# Reshaping a minibinder against ribonuclease H

The binder covered an exposed β-strand edge on ribonuclease H from Hyphomicrobiales, together with the adjoining sheet face and a neighbouring helix. This surface offered backbone hydrogen bonds, hydrophobic patches and a rim of arginines. The binder's second strand paired with the edge, while its second helix lay across the sheet. All structures and binding outcomes here were predicted by computation, and none was measured in an experiment.

Target sequence: MTDAPAIYEAWSDGSCLGNPGPGGFAAVVLHPDTRADIAVVVGGEPRTTNQRMEMTAAARAIAATPPGARIVVHTDSKYVVDGMTKWTRGWARSGWKKQDGAPVANLDLWQELVSVCSGRFVSWIHVRGHVGIDLNERVDRLANTEARRMEATSVAASSKPGAAKLATPVRAARRWINTKP

Starting binder: MKRFIEISDEELEKHGLKADSLYVNIDGGQVSFDSDKLTEEEKIKASEILFDLIEAYQKYKKKQ

Predicted starting complex, target first:
Amino acid sequence: MTDAPAIYEAWSDGSCLGNPGPGGFAAVVLHPDTRADIAVVVGGEPRTTNQRMEMTAAARAIAATPPGARIVVHTDSKYVVDGMTKWTRGWARSGWKKQDGAPVANLDLWQELVSVCSGRFVSWIHVRGHVGIDLNERVDRLANTEARRMEATSVAASSKPGAAKLATPVRAARRWINTKP
Amino acid sequence: MKRFIEISDEELEKHGLKADSLYVNIDGGQVSFDSDKLTEEEKIKASEILFDLIEAYQKYKKKQ
Repeated sequence: MTDAPAIYEAWSDGSCLGNPGPGGFAAVVLHPDTRADIAVVVGGEPRTTNQRMEMTAAARAIAATPPGARIVVHTDSKYVVDGMTKWTRGWARSGWKKQDGAPVANLDLWQELVSVCSGRFVSWIHVRGHVGIDLNERVDRLANTEARRMEATSVAASSKPGAAKLATPVRAARRWINTKP
Repeated sequence: MKRFIEISDEELEKHGLKADSLYVNIDGGQVSFDSDKLTEEEKIKASEILFDLIEAYQKYKKKQ
């Protein structure tokens, strides 16, 4: 096999200002040949957890690739890596339930992650957070910016009746894509 | 019962993989490395090789 399909590189991160609290996520997907951004996906939620933002970031990174893609996903979230590689198979077989019959934590996002991975080939690379890797620092800054934007939105909504009409969609991703062919 | 194949360190080293642990979900097409010994480029190349192997195995299974 000498002409393997191209591999997309993705970098993902989540940030949360409290647990629970305002959070943000970011994903950057690189063109396999040119390494130009083919997607930059950001968004946030006013009340969430760091784990949920990390999971959302990874899911949006994978979803931004073509169907059937081969992708390497970088994350500093051991939770995401362990879940996708160790836990979700067992949970799927047991109906996504804990021993006491309650749903596993973050079930909605685990199911989303399984769904976007379906039909794709995904390699998980755990990035240690103290390493000065430019792309990991980039997604960290993007996610933190979104978390702080959600913090400002949440404070305004809770302190001013009627201001809730200005609330931006939660989990909405804003994208800008470098379209250089 | 062998739905998960444990790959020995010796076998990994034959292919230039010096990971402390390697997780492979063949049916799901997923791979994970837990290694400080591989560079970023080496991890990407190893992923490419493993994707080829996983795909070949999945095609074999579909023909049974």

Each design was made by editing the template, meaning the best binder so far, beginning with the starting sequence.

## Design 1

The edits were G to K at position 29, Q to F at 30 and K to M at 43. In the second strand, G29 had paired with target V122 and Q30 had hydrogen-bonded to target W124; helical K43 had touched target I125.

The predicted effect was strongly negative. No reliable binding pose emerged, so contacts could not identify the harmful edit.

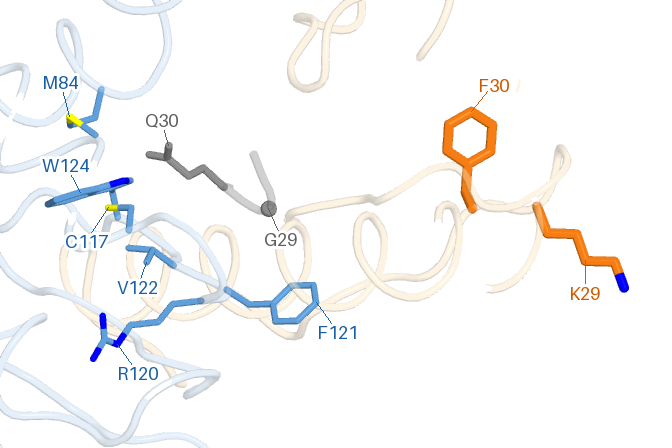
Q to F at 30 and G to K at 29, overlaid on the template's pose near target M84, F121 and W124, with old side chains gray, new ones orange and target residues blue. Only one of the repeated predictions is pictured each time, with dashes for its possible hydrogen bonds; some don't hold up in repeat predictions, and the text doesn't count them.

## Design 2

This design combined R to Y at position 3, Y to H at 23 and K to V at 43. The old residues had, respectively, grazed target R89, hydrogen-bonded to target K86 and rested against target I125.

It was expected to be a much weaker binder. Its placement was uncertain, leaving the cause unexplained.

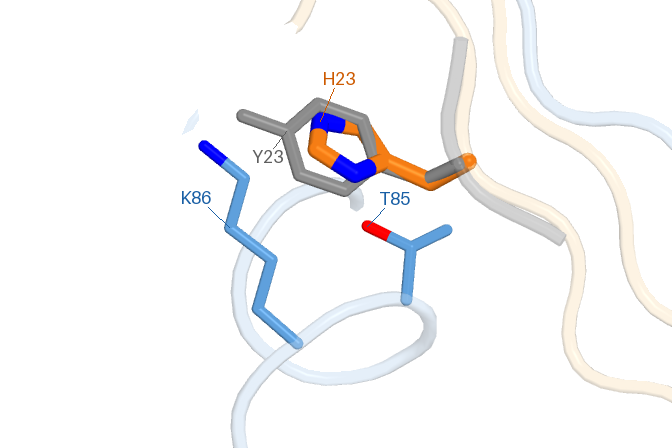
Y to H at 23, beside target T85 and K86.

## Design 3

N to D at position 25, in the first strand, accompanied S to E at 35, in a loop. N25 had only brushed target R89, and S35 had lacked a steady partner.

The predicted effect was positive, and this became the template. D25 formed a salt bridge with target R89, while E35 formed one with target R128 and hydrogen-bonded to target H126. Complementing the basic rim probably helped, though neither edit was tested alone.

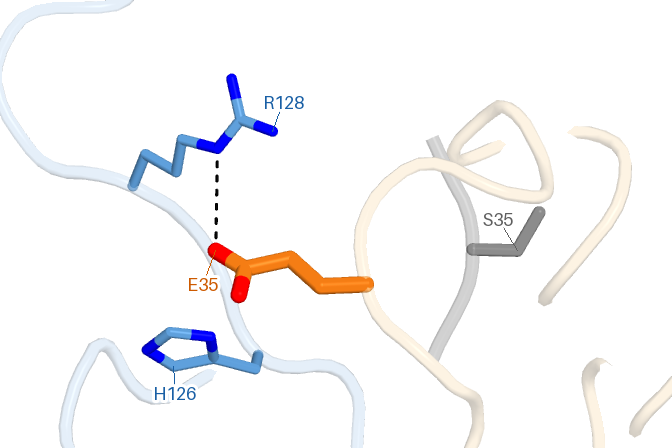
S to E at 35, with target H126 and R128.

## Design 4

Three neighbours changed: G to T at position 28, G to K at 29 and Q to F at 30. G28 had grazed target R120, G29 had paired with target V122, and Q30 had contacted target M84 and W124.

A much weaker binder was expected, with no dependable pose. The two edits shared with design 1 fell under suspicion but could not be separated.

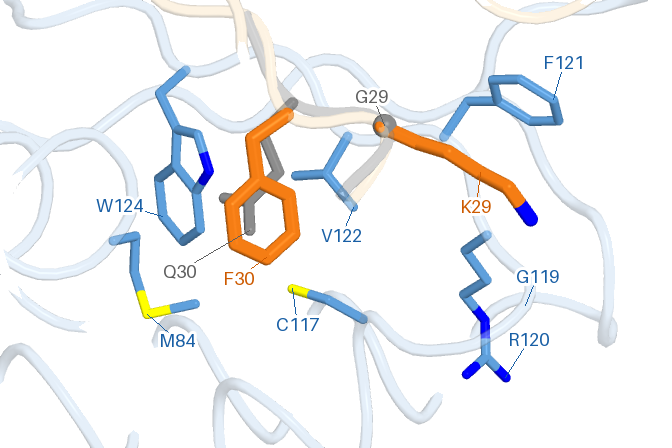
Q to F at 30 and G to K at 29, near target M84, R120 and W124.

## Design 5

The edits were G to V at position 29, F to M at 51 and Q to V at 58. G29 had paired with target V122. On the second helix, F51 had nestled among target I7, R70, F121, V122 and S123, while Q58 had skimmed target F121.

The predicted effect was sharply negative, and the complex could not be modelled reliably. Flexible methionine may have been a poor substitute for a broad aromatic ring.

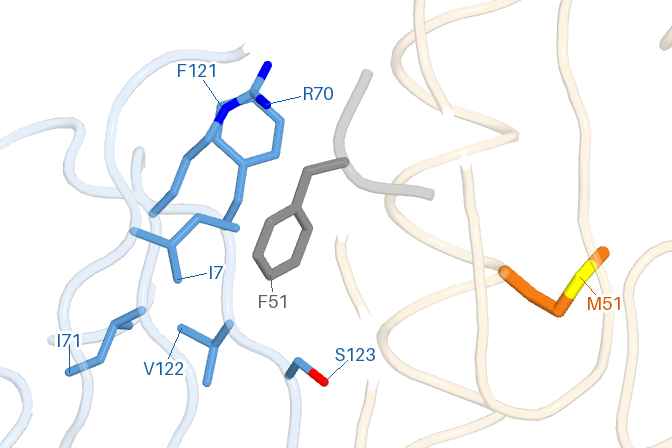
F to M at 51, overlaid on the template's pose near target I7, R70 and F121.

## Design 6

D to N at position 36 came with E to R at 48 and Q to S at 58. D36 had formed a salt bridge with target R128, E48 had touched target I7, and Q58 had grazed target F121.

This was expected to be a weaker binder. N36 scarcely reached target R128, R48 still touched target I7, and S58 had no steady contact. Losing a salt bridge and adding positive charge plausibly suited the basic rim poorly.

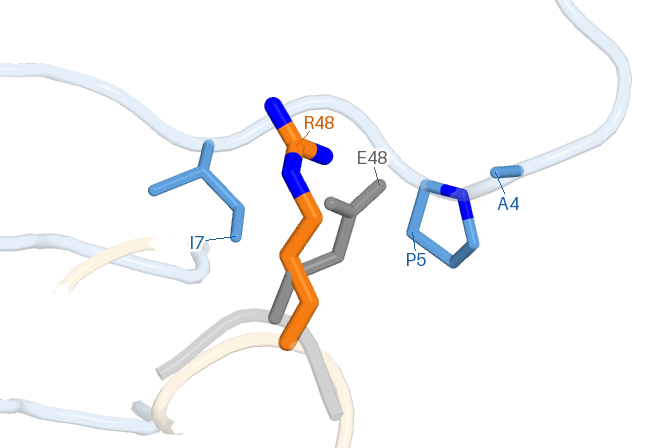
E to R at 48, beside target A4, P5 and I7.

## Design 7

The edits were G to T at position 28, G to K at 29 and E to Y at 40. G28 had grazed target R120, G29 had paired with target V122, and helical E40 had hydrogen-bonded to target H74.

A stronger binder was expected, and all three edits entered the template. T28 made little contact, but K29 kept the backbone pairing and lay against target R120 and F121. Y40 retained the hydrogen bond while packing against target H74 and I125. The added packing probably helped. Since design 4 shared the first two edits, F30 became the likely culprit there.

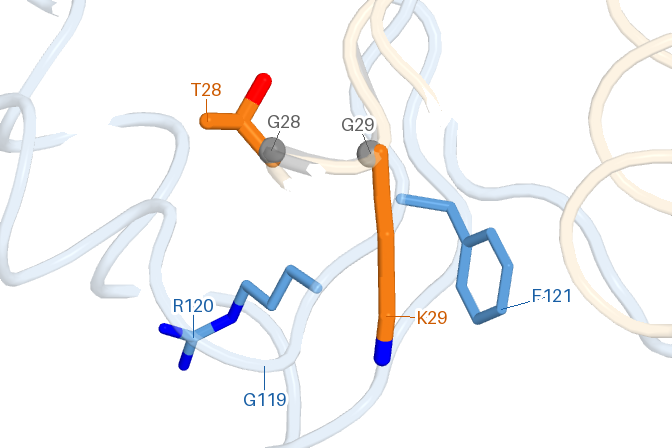
G to K at 29 and G to T at 28, with target G119, R120 and F121.

## Design 8

Q to Y at position 30 joined F to L at 33 and I to T at 44. Q30 had engaged target M84 and W124, F33 had leaned on target I125, and I44 had brushed target V72 and I125.

The predicted effect was strongly negative, with no trustworthy pose. An aromatic residue at 30 was again suspect, although reduced hydrophobic cover of target I125 could also have mattered.

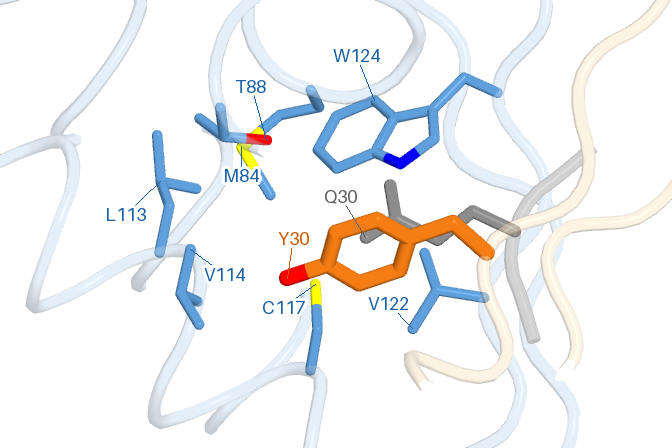
Q to Y at 30, among target M84, C117, V122 and W124.

## Design 9

This design made Y to M at position 23, F to E at 51 and I to Q at 54. Y23 had held no steady contact in this template, F51 had covered the patch around target I7 and F121, and I54 had also touched target F121.

It was expected to be a far weaker binder, and its placement was unresolved. Polar side chains probably suited that greasy patch badly, since burying them costs hydration.

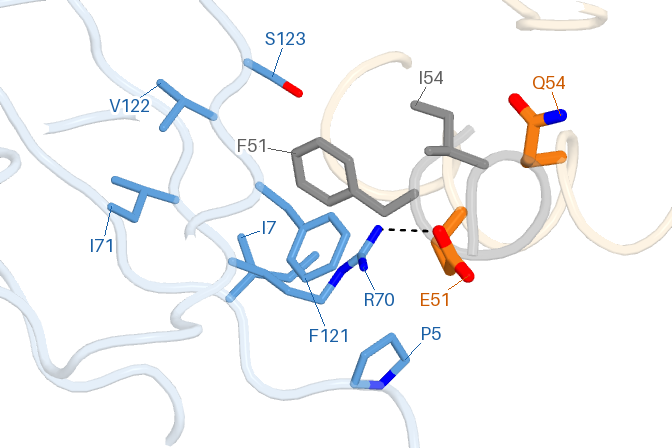
F to E at 51 and I to Q at 54, near target I7, R70 and F121.

## Design 10

The edits were V to I at position 31, S to T at 47 and D to N at 52. V31 had paired with target V122 and W124, S47 had hydrogen-bonded to target S123, and D52 had formed a salt bridge with target R70.

The predicted effect was roughly neutral, so the template stayed. I31 preserved the pairing, T47 added packing against target S123, and N52 held target R70 by a hydrogen bond instead. Binder E35 lost contact with target H126. Small gains and losses may have cancelled.

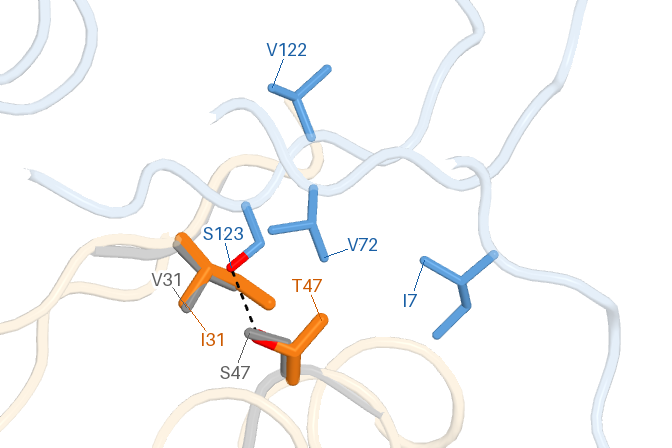
V to I at 31 and S to T at 47, beside target V72, V122 and S123.

## Design 11

F to I at position 33 accompanied I to M at 44 and E to I at 55. F33 had touched target I125, I44 had grazed target V72 and I125, and E55 had contacted target F121 while salt-bridging target R70.

A weaker binder was expected. M44 reached target E9 and V72, and both new isoleucines kept their predecessors' packing partners. Binder D34 gained a salt bridge to target R128, but losing the bridge at 55 and binder E35's hold on target H126 perhaps outweighed the gains.

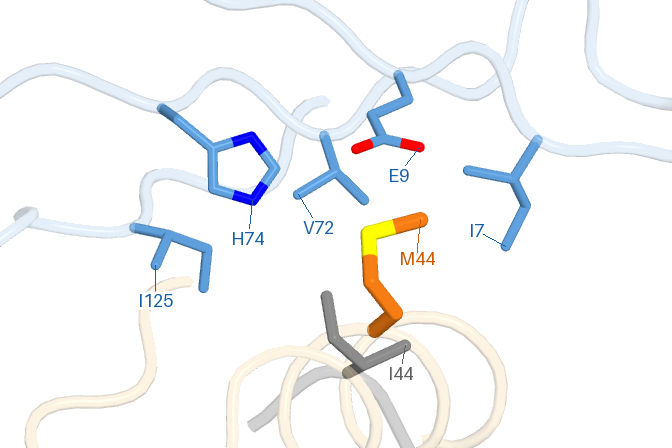
I to M at 44, with target E9, V72 and I125.

## Design 12

The edits were Y to F at position 23 and Q to A at 30. Y23 had lacked a steady partner, while Q30 had touched target M84 and hydrogen-bonded to target W124.

The predicted effect was strongly negative. F23 remained uninvolved, and A30 hardly reached target M84, V122 or W124. This suggested that glutamine's length and polar tip mattered.

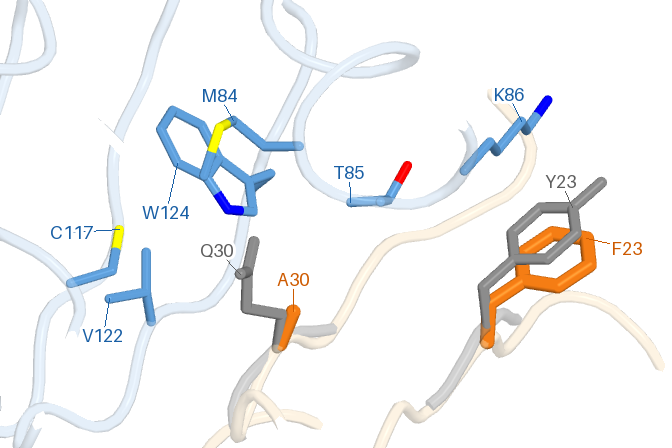
Q to A at 30 and Y to F at 23, near target M84, T85 and W124.

## Design 13

K to I at position 29 was paired with Q to R at 58. K29 had lain along target R120 and F121, while Q58 had made no lasting contact.

This was expected to be a much weaker binder. I29 kept the backbone pairing but lost target R120, R58 merely brushed target F121, and binder F51 lost target I71. A branched residue may have fitted worse than lysine's long chain, though these modest changes hardly explained so large a drop.

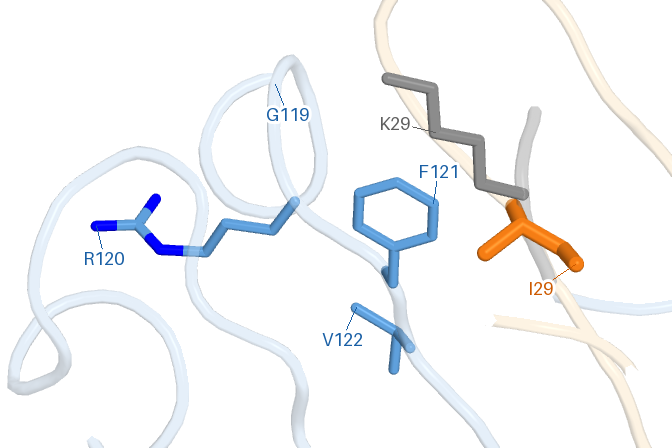
K to I at 29, beside target R120, F121 and V122.

## Design 14

The second helix received K to M at position 43, S to T at 47 and E to A at 48. The old residues had contacted target I125, S123 and I7, respectively.

The predicted effect was positive, and the edits were carried forward. M43 rested on target I125, T47 both hydrogen-bonded to and packed against target S123, and A48 only skimmed target I7 and R70. Removing charges beside hydrophobic residues may have helped. M43 and T47 had each appeared in discarded designs, so the credit belonged to the combination.

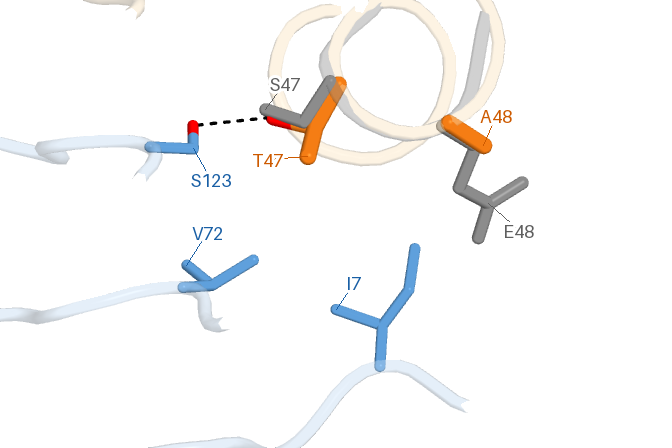
S to T at 47 and E to A at 48, with target I7, V72 and S123.

## Design 15

The edits were I to P at position 26, Q to F at 30 and V to I at 31. Loop residue I26 had lacked steady contacts, Q30 had engaged target M84 and W124, and V31 had paired with the target's edge strand.

A far weaker binder was expected. F30 packed against target M84, C117 and V122 but could not replace glutamine's hydrogen bond, a likely cost. I31 kept its pairing. P26 gained no contact and may have distorted the loop; binder F4 also lost target R89, and binder Y23 its hydrogen bond to target T85.

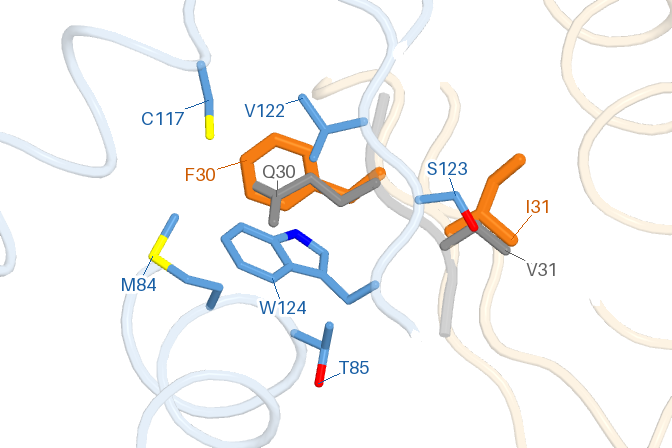
Q to F at 30 and V to I at 31, near target M84, V122 and W124.

## What the predictions favored

Design 14 was the best overall and was expected to be a far stronger binder than the start. It carried the edits of designs 3, 7 and 14.

Final binder: MKRFIEISDEELEKHGLKADSLYVDIDTKQVSFDEDKLTYEEMIKATAILFDLIEAYQKYKKKQ

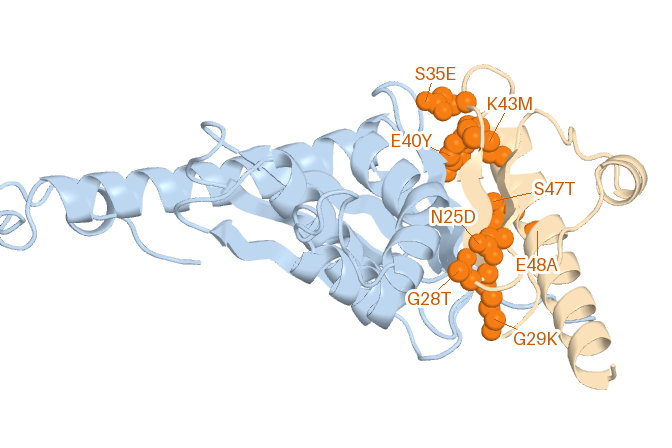
The final complex, with the target pale blue, the binder pale orange and side chains that differ from the start as orange spheres.

The predictions favored a binder strand paired with target V122 and W124, bearing lysine at 29, glutamine at 30 and a branched hydrophobic residue at 31. On the helix, they favored F51 and I54 over target F121, a small hydroxyl-bearing residue at 47 for target S123, and Y40, M43 and I44 around target I125. Acidic side chains completed the modelled interface: 25 and 27 for target R89, 35 and 36 for target R128, and 52 and 55 for target R70, although asparagine appeared tolerable at 52.

The predictions argued against aromatics or alanine at 30, replacing the ring at 51, and, more tentatively, branched residues at 29 or removing the acids at 36 and 55. Because edits always came in groups, each of these preferences remained an inference.